Student: What chemical problem does this site on shikimate kinase from Thermodesulfobacteriota pose?

Tutor: A binder must cover exposed hydrophobic side chains while accommodating the charged residues and backbone groups around them. Every structure and binding outcome here is computed, and nothing is measured.

Student: The target sequence is: MKNVVLTGYRCTGKTSVGRGLATRLRRPFFDTDDLVRERTGMSVRRIVAEQGWASFRAVEKAVIADLASMQGAVVALGGGAVLDPENAAAVKENGRVIWLVADARTIVARMGEDPVSASQRPSLRGTDRLTETVQVLSERTPVYRAAADFTVDTTGKTVDDIAAEIDGFLARIPDMTPPGGTDPCGS

The starting nanobody, numbered sequentially along its chain, is: EVQLVESGGGLVQAGGFLRLSCELRGSVSGTNPMAWFRQAPGKEREFVAGMFGLAYYEEFVKGRFTISRDNAKSTVYLQMSSLKPEDTAIYFCARAKSKSLSVDPEDYEYWGRGTQVTVSS

This is the structural model for those sequences.
């Protein structure tokens, strides 16, 4: 049974949707930023400030490699994780990638409502939030699209609505059901 | 021929600690997730913690319990600290049917007989 992997820019709901989906599917949930923090004892913001982006990306890659060796998990990826082609390949080989989409204004509004997210993430460009969000989305959208097996627009939807939409998609895919337990060839 | 043998249970006062062990005896192919479940009197068997490379914990034990695995000894451990009376239960070790870590007892094919943990107030 493959992993369910959520990708997309920050504040598109990956963690909240991922937790809700994991509960519905009775699967474990992992967030790559949480695993980085647990492994290093440091927030992403602190790692970047003290050790640089290359250090953070190296730890993130190690975390993703560990997750890619698992089956049956729900995983929320950090927003820049799939920019590395090796990360993208690893999560796609053993997972189904769901791209969570929101427009730039929705993302900026959500940033304002989540002081932990805003305080934990460094500015990527040092510009105002909306300008930065538009620019980063424009640059990353082709990568998210190329990685995705399914796309969900989160604008105006509840976590439950989004999780149900993903659940409906997964129900149509055979490799998202438990493998082999009753299959004579698999057992 | 496959056996899971739990040990390390016992009686302990609230705030105390115990270390459970689960030894896998016999031959199985590959490495599948191992998990600890518990069952209090009159309640359903519930997931506590599981491991397959990475560890996963139910919220009610997070920060208090640690699962670990020694592949050379074919043994899985559950280190329990800050124990509460509501942790009182029979603790069962289980090995999953597949390489998918799950919180559902129906996804586990091998079970130990259990070890009693009793936490007095």
């Amino acid at each position: 049974m493959k992993n369910v992997v959520l990708t997309g820019y920050r504040c598109t709901g990956k963690t909240s949707v991922g937790r809700g989906l994991a509960t519905r599917l009775r699967r474990p949930f992992f967030d790559t930023d949480d695993l980085v923090r647990e492994r290093t004892g440091m927030s992403v913001r602190r790692i970047v400030a003290e050790q640089g982006w290359a250090s953070f990306r190296a730890v993130e890659k190690a975390v993703i490699a560990d997750l890619a060796s698992m089956q049956g998990a729900v995983v929320a990826l950090g927003g820049g994780a799939v920019l590395d082609p090796e990360n993208a390949a690893a999560v796609k080989e053993n997972g189904r990638v769901i791209w969570l989409v929101a427009d730039a204004r929705t993302i900026v509004a959500r940033m304002g409502e989540d002081p932990v997210s805003a305080s934990q993430r460094p500015s990527l460009r040092g510009t105002d939030r909306l300008t930065e969000t538009v620019q980063v989305l424009s640059e990353r959208t082709p990568v998210y699209r190329a990685a995705a097996d399914f796309t969900v627009d989160t604008t105006g939807k509840t976590v439950d609505d989004i999780a149900a939409e993903i659940d409906g998609f997964l129900a149509r895919i055979p490799d998202m059901t438990p493998p082999g337990g009753t299959d004579p060839c698999g057992s | 021929e496959v056996q899971l043998v739990e040990s390390g249970g016992g009686l302990v006062q609230a705030g105390g600690f115990l270390r459970l062990s689960c030894e896998l005896r016999g031959s199985v192919s590959g490495t599948n997730p191992m998990a600890w479940f518990r069952q209090a009197p009159g309640k359903e068997r519930e997931f506590v913690a599981g491991m397959f490379g990475l560890a996963y914990y139910e919220e009610f034990v997070k920060g208090r319990f640690t699962i670990s695995r020694d592949n050379a000894k074919s043994t899985v451990y559950l280190q329990m600290s800050s124990l509460k009376p509501e942790d009182t239960a029979i603790y069962f070790c289980a090995r999953a049917k597949s390489k998918s870590l799950s919180v559902d007892p129906e996804d586990y094919e091998y079970w130990g007989r259990g070890t009693q943990v009793t936490v007095s107030s």

How do they meet?

Tutor: In the binder's CDR2, L54 packs against target F30, D66, L67 and M70, and Y56 against P28 and F30. In CDR3, L101 meets target P28, while V103 and D104 lie against R26, with D104 forming a salt bridge. Each trial makes replacements in the binder and is compared with the reference, the best design so far.

Student: What does S98E do in CDR3?

Tutor: The modelled interface is about as good as before. Serine and glutamate both only graze target P179, so the charge seems to have little to engage. Binder S100 gains a hydrogen bond to the target's Q71 backbone, but the reference stays.

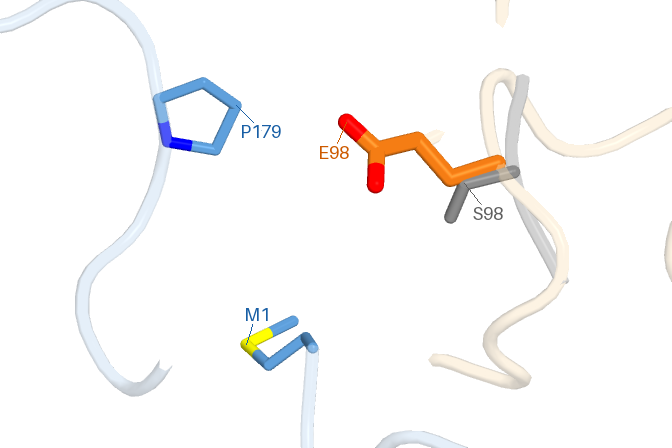
S98E near target M1 and P179, with the old side chain gray, the new one orange and target residues blue. These views use one predicted model apiece and draw its polar contacts as dashes; only those that persist from model to model count as bonds in the text.

Student: How about F52V with L54T in CDR2?

Tutor: This is expected to be a much weaker binder, with no reliable pose. F52 only brushes target S69 and M70, but L54 covers the hydrophobic patch. Shorter, more polar threonine probably covers it poorly, though valine may share the blame.

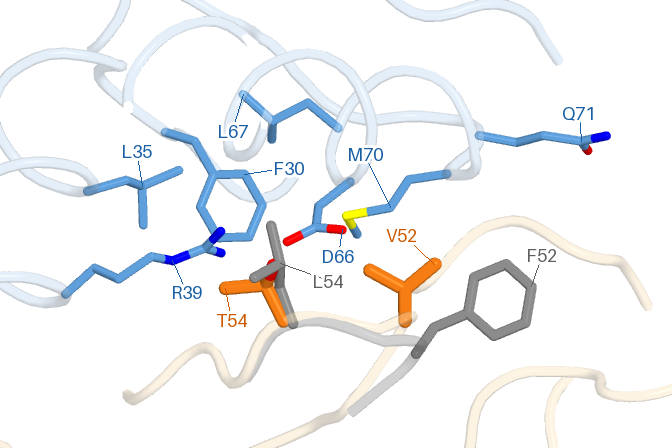
F52V and L54T laid onto the earlier pose, near target F30, L67 and M70.

Student: And Y56V with S102D?

Tutor: The modelled interface deteriorates sharply, and the binder cannot be placed with confidence. Valine lacks the ring that lies against target P28 and F30, a plausible cause. Aspartate also adds charge where S102 skims R26, and the effects cannot be separated.

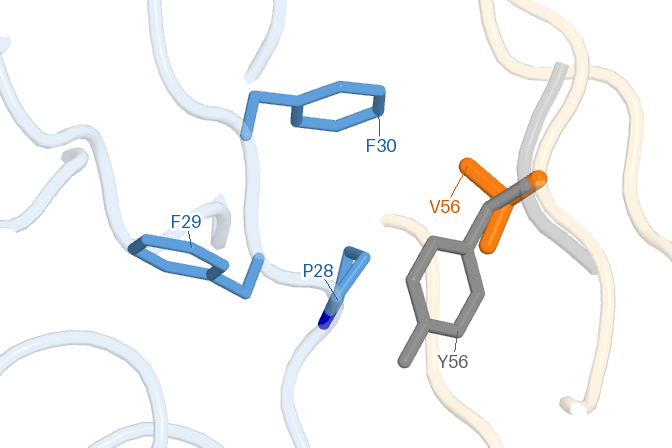
Y56V laid onto the earlier pose, beside target P28, F29 and F30.

Student: Suppose the replacements are F52L and L54M.

Tutor: Expect a weaker binder, again without a dependable pose. Both positions stay hydrophobic, so that alone appears insufficient. Flexible methionine may fit target F30 and L67 less well than branched leucine, or the ring at 52 may matter.

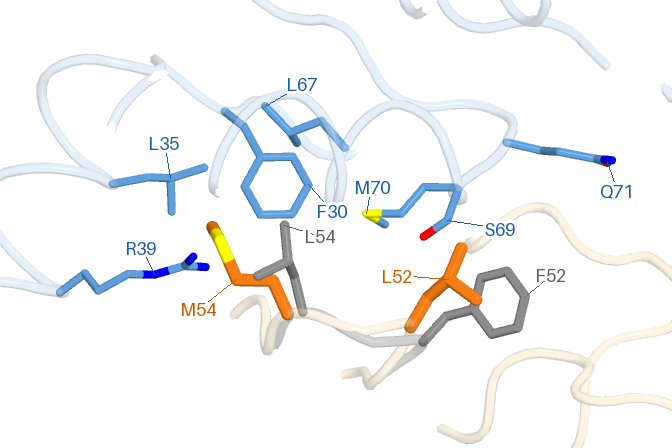
F52L and L54M laid onto the earlier pose, near target F30, L67 and M70.

Student: What comes of Y56A with S98I?

Tutor: A large deterioration of the modelled interface, leaving no trustworthy pose. Position 98 is peripheral and tolerates glutamate, so suspicion falls on alanine, whose methyl group can hardly replace a ring against target P28 and F30. Isoleucine is untested alone, however.

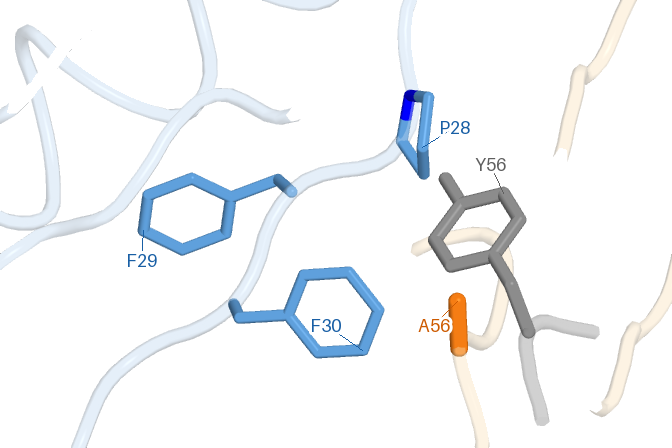
Y56A beside target P28, F29 and F30.

Student: What about L54E with S102G?

Tutor: The prediction is a far weaker binder whose placement is uncertain. Glutamate would put a negative charge on the hydrophobic patch, close to target D66, which is also negative. Glycine could additionally loosen CDR3.

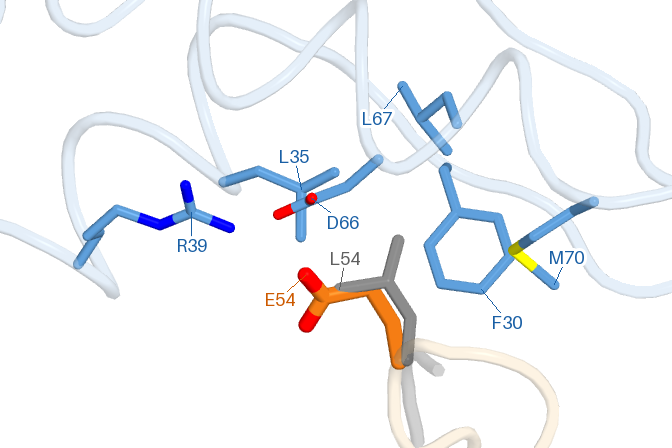
L54E laid onto the earlier pose, near target F30, D66, L67 and M70.

Student: How do D104F and E109D fare in CDR3?

Tutor: The modelled interface deteriorates badly, and no convincing pose emerges. Phenylalanine cannot keep the salt bridge to target R26, which may explain it. E109 has no steady target contact, but shortening it could affect the loop.

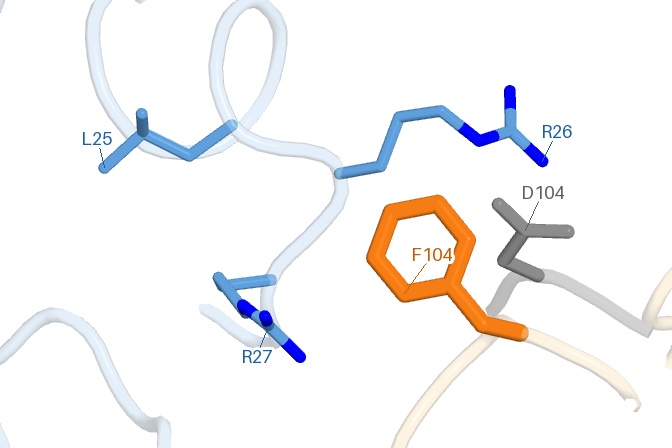
D104F beside target L25, R26 and R27.

Student: And L101Y?

Tutor: It is expected to be a stronger binder and becomes the reference. Tyrosine keeps leucine's contact with target P28 and reaches M70, while its backbone hydrogen-bonds to that of Q71. The larger ring probably fills the surface better. In CDR2, F52 gains target P28, Y56 bonds to the F29 backbone, and L54 trades D66 and L67 for L35.

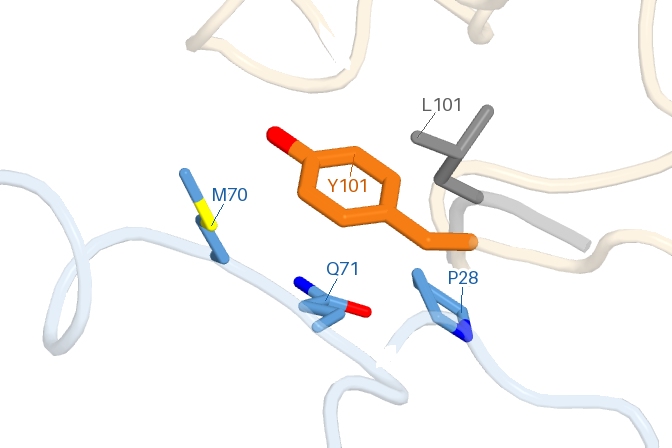
L101Y with target P28, M70 and Q71.

Student: What does Y56W make of that design?

Tutor: The modelled interface holds roughly level, so tyrosine stays. Tryptophan keeps target P28 and F30 and adds M70, but gives up the F29 hydrogen bond. The pose shifts, bringing binder P33 and F52 onto M70 and breaking V103's backbone bond to R26. Gains and losses seem to cancel.

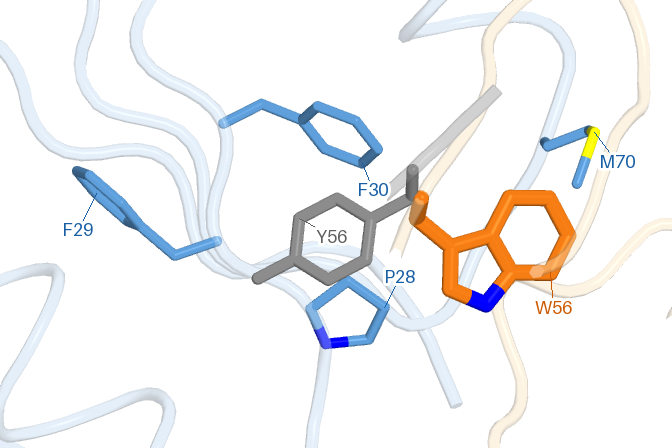
Y56W with target P28, F29, F30 and M70.

Student: What if S100T comes with D104F?

Tutor: A much weaker binder is expected, with no credible pose. S100 hydrogen-bonds to the target's M1 backbone, and threonine retains a hydroxyl but adds bulk. D104F again removes the R26 salt bridge, making it the likelier cause, though it is never isolated.

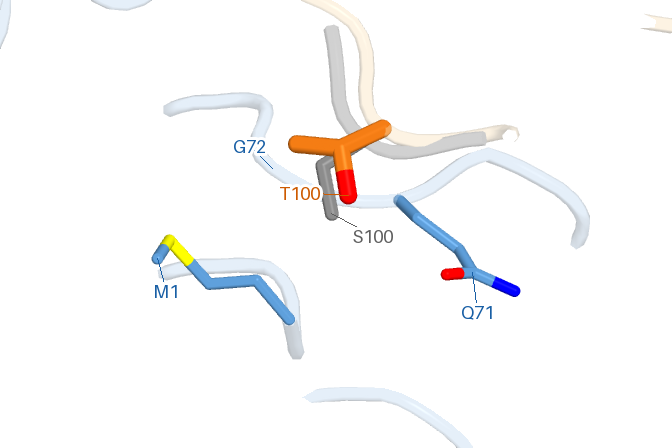
S100T laid onto the earlier pose, near target M1, Q71 and G72.

Student: How about A55T with V103L?

Tutor: The modelled interface improves, and both enter the reference. Leucine keeps valine's packing and backbone hydrogen bond with target R26, and extends to R27 and P28. Position 55 in CDR2 has no steady contact before or after. Leucine's reach is the visible explanation, but an indirect contribution from threonine remains possible.

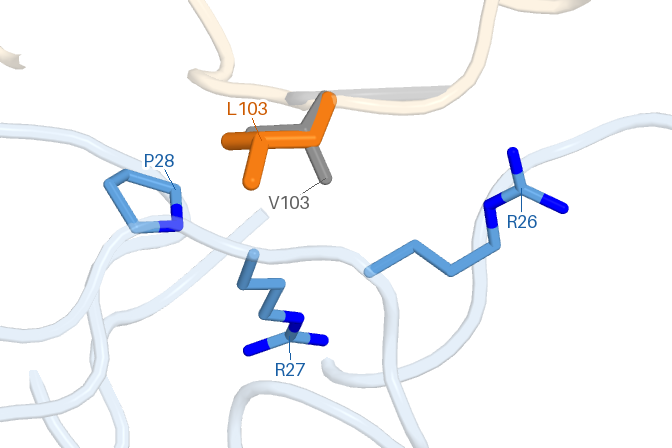
V103L with target R26, R27 and P28, the old binder laid onto the new pose.

Student: What happens with G53S in CDR2?

Tutor: The predicted binding is essentially unchanged, and the reference stands. Where glycine has no steady contact, serine hydrogen-bonds to target S69. Binder L54 regains D66 and L67, and F52 moves from P28 to M70, but Y56 loses its F29 bond. An added hydrogen bond need not bring a net gain.

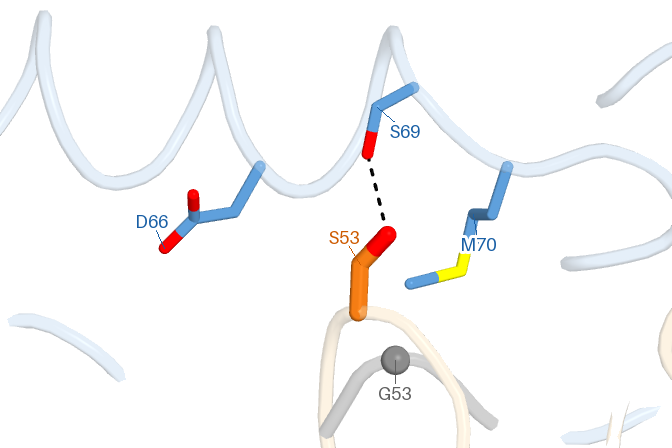
G53S with target D66, S69 and M70.

Student: And L103W?

Tutor: The modelled interface deteriorates severely, and the pose becomes unreliable. Leucine lies along target R26, R27 and P28. The broad, rigid indole probably cannot fit there while preserving the backbone bond to R26.

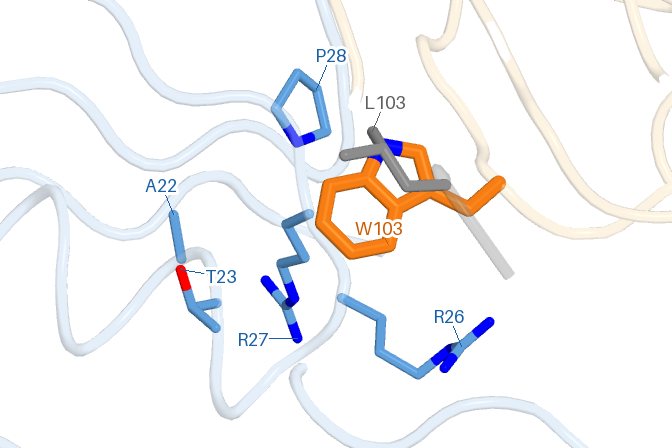
L103W near target R26, R27 and P28.

Student: What about G53S and Y56W together?

Tutor: The pair is expected to make a stronger binder and joins the reference. The pose shifts: S53 now packs against target D66, while W56 contacts P28 and M70, giving up tyrosine's F29 and F30 contacts. Binder P33, in CDR1, and F52 settle onto M70. L54 exchanges M70 for D66, and S100 loses its M1 bond. Neither replacement helps alone, so they may cooperate, although the lone Y56W trial also lacks T55 and L103.

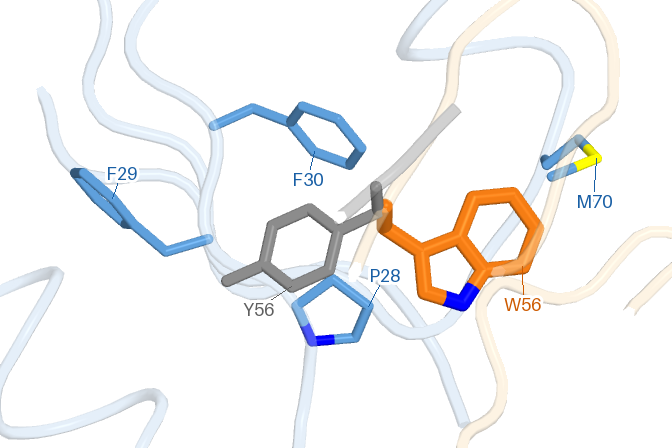
Y56W with target P28, F29, F30 and M70.

Student: What do K99I and Y101R do in CDR3?

Tutor: This should be a far weaker binder, and its pose is unresolved. K99 packs against target M70 and pairs with the Q71 backbone. Y101 now touches P28, F30, L67 and the stretch from M70 to A73, and hydrogen-bonds to the D66, L67 and Q71 backbones. Charged arginine seems ill suited to that largely nonpolar niche, though isoleucine may also disturb the loop.

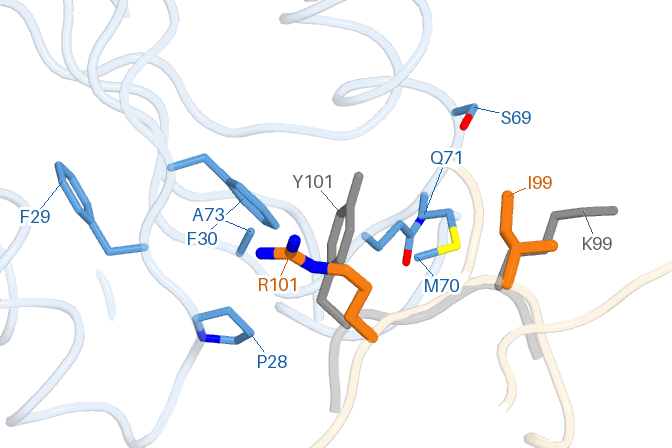
K99I and Y101R laid onto the earlier pose, near target P28, F30, M70 and Q71.

Student: And Y101L with D104L?

Tutor: The modelled interface deteriorates, so the reference is kept. Leucine at 101 retains only target M70 and loses tyrosine's hydrogen bonds. D104 has no steady contact by now, and its replacement packs against R26, but binder E58 loses its salt bridge there. New S53 bonds to D66 and S69 do not compensate. Losing tyrosine is the likely main cost, consistent with the earlier L101Y trial.

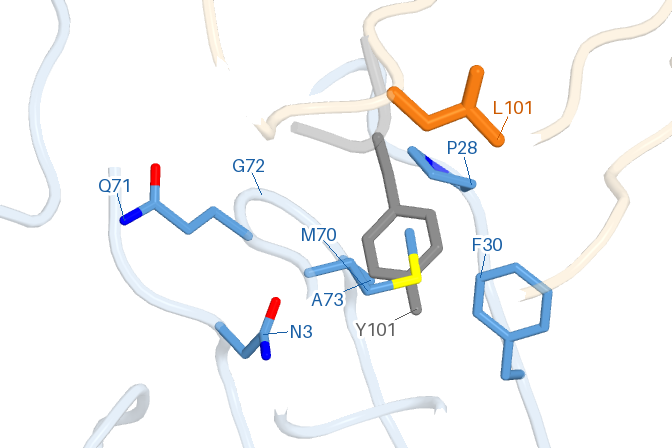
Y101L with target P28, F30, M70 and Q71.

Student: Which design is best overall?

Tutor: The one carrying G53S, A55T, Y56W, L101Y and V103L, which has a confidently modelled interface and is expected to be a much stronger binder than the start: EVQLVESGGGLVQAGGFLRLSCELRGSVSGTNPMAWFRQAPGKEREFVAGMFSLTWYEEFVKGRFTISRDNAKSTVYLQMSSLKPEDTAIYFCARAKSKSYSLDPEDYEYWGRGTQVTVSS

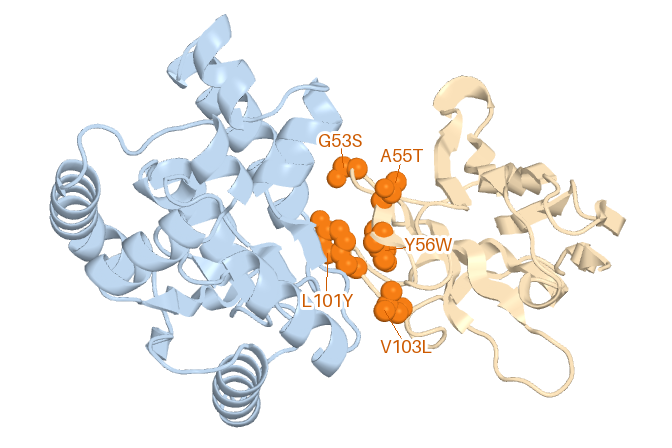
The final complex, with the target pale blue, the binder pale orange and side chains that differ from the start as orange spheres.

Student: So what does this target want from a binder?

Tutor: The predictions favor covering target P28, F30, L67 and M70 with well-fitted nonpolar surfaces while satisfying nearby backbone groups. On the binder, that means tyrosine at 101, leucine at 54 and an aromatic at 56, preferably tryptophan accompanied by serine at 53. Residues 99 to 101 bond to the target's Q71 backbone. Leucine suits 103, and an acidic partner for target R26 recurs, first D104 and later E58.

They disfavor tryptophan at 103. With less certainty, because those replacements come in pairs, they also disfavor small residues at 56, polar ones at 54, arginine at 101 and phenylalanine at 104.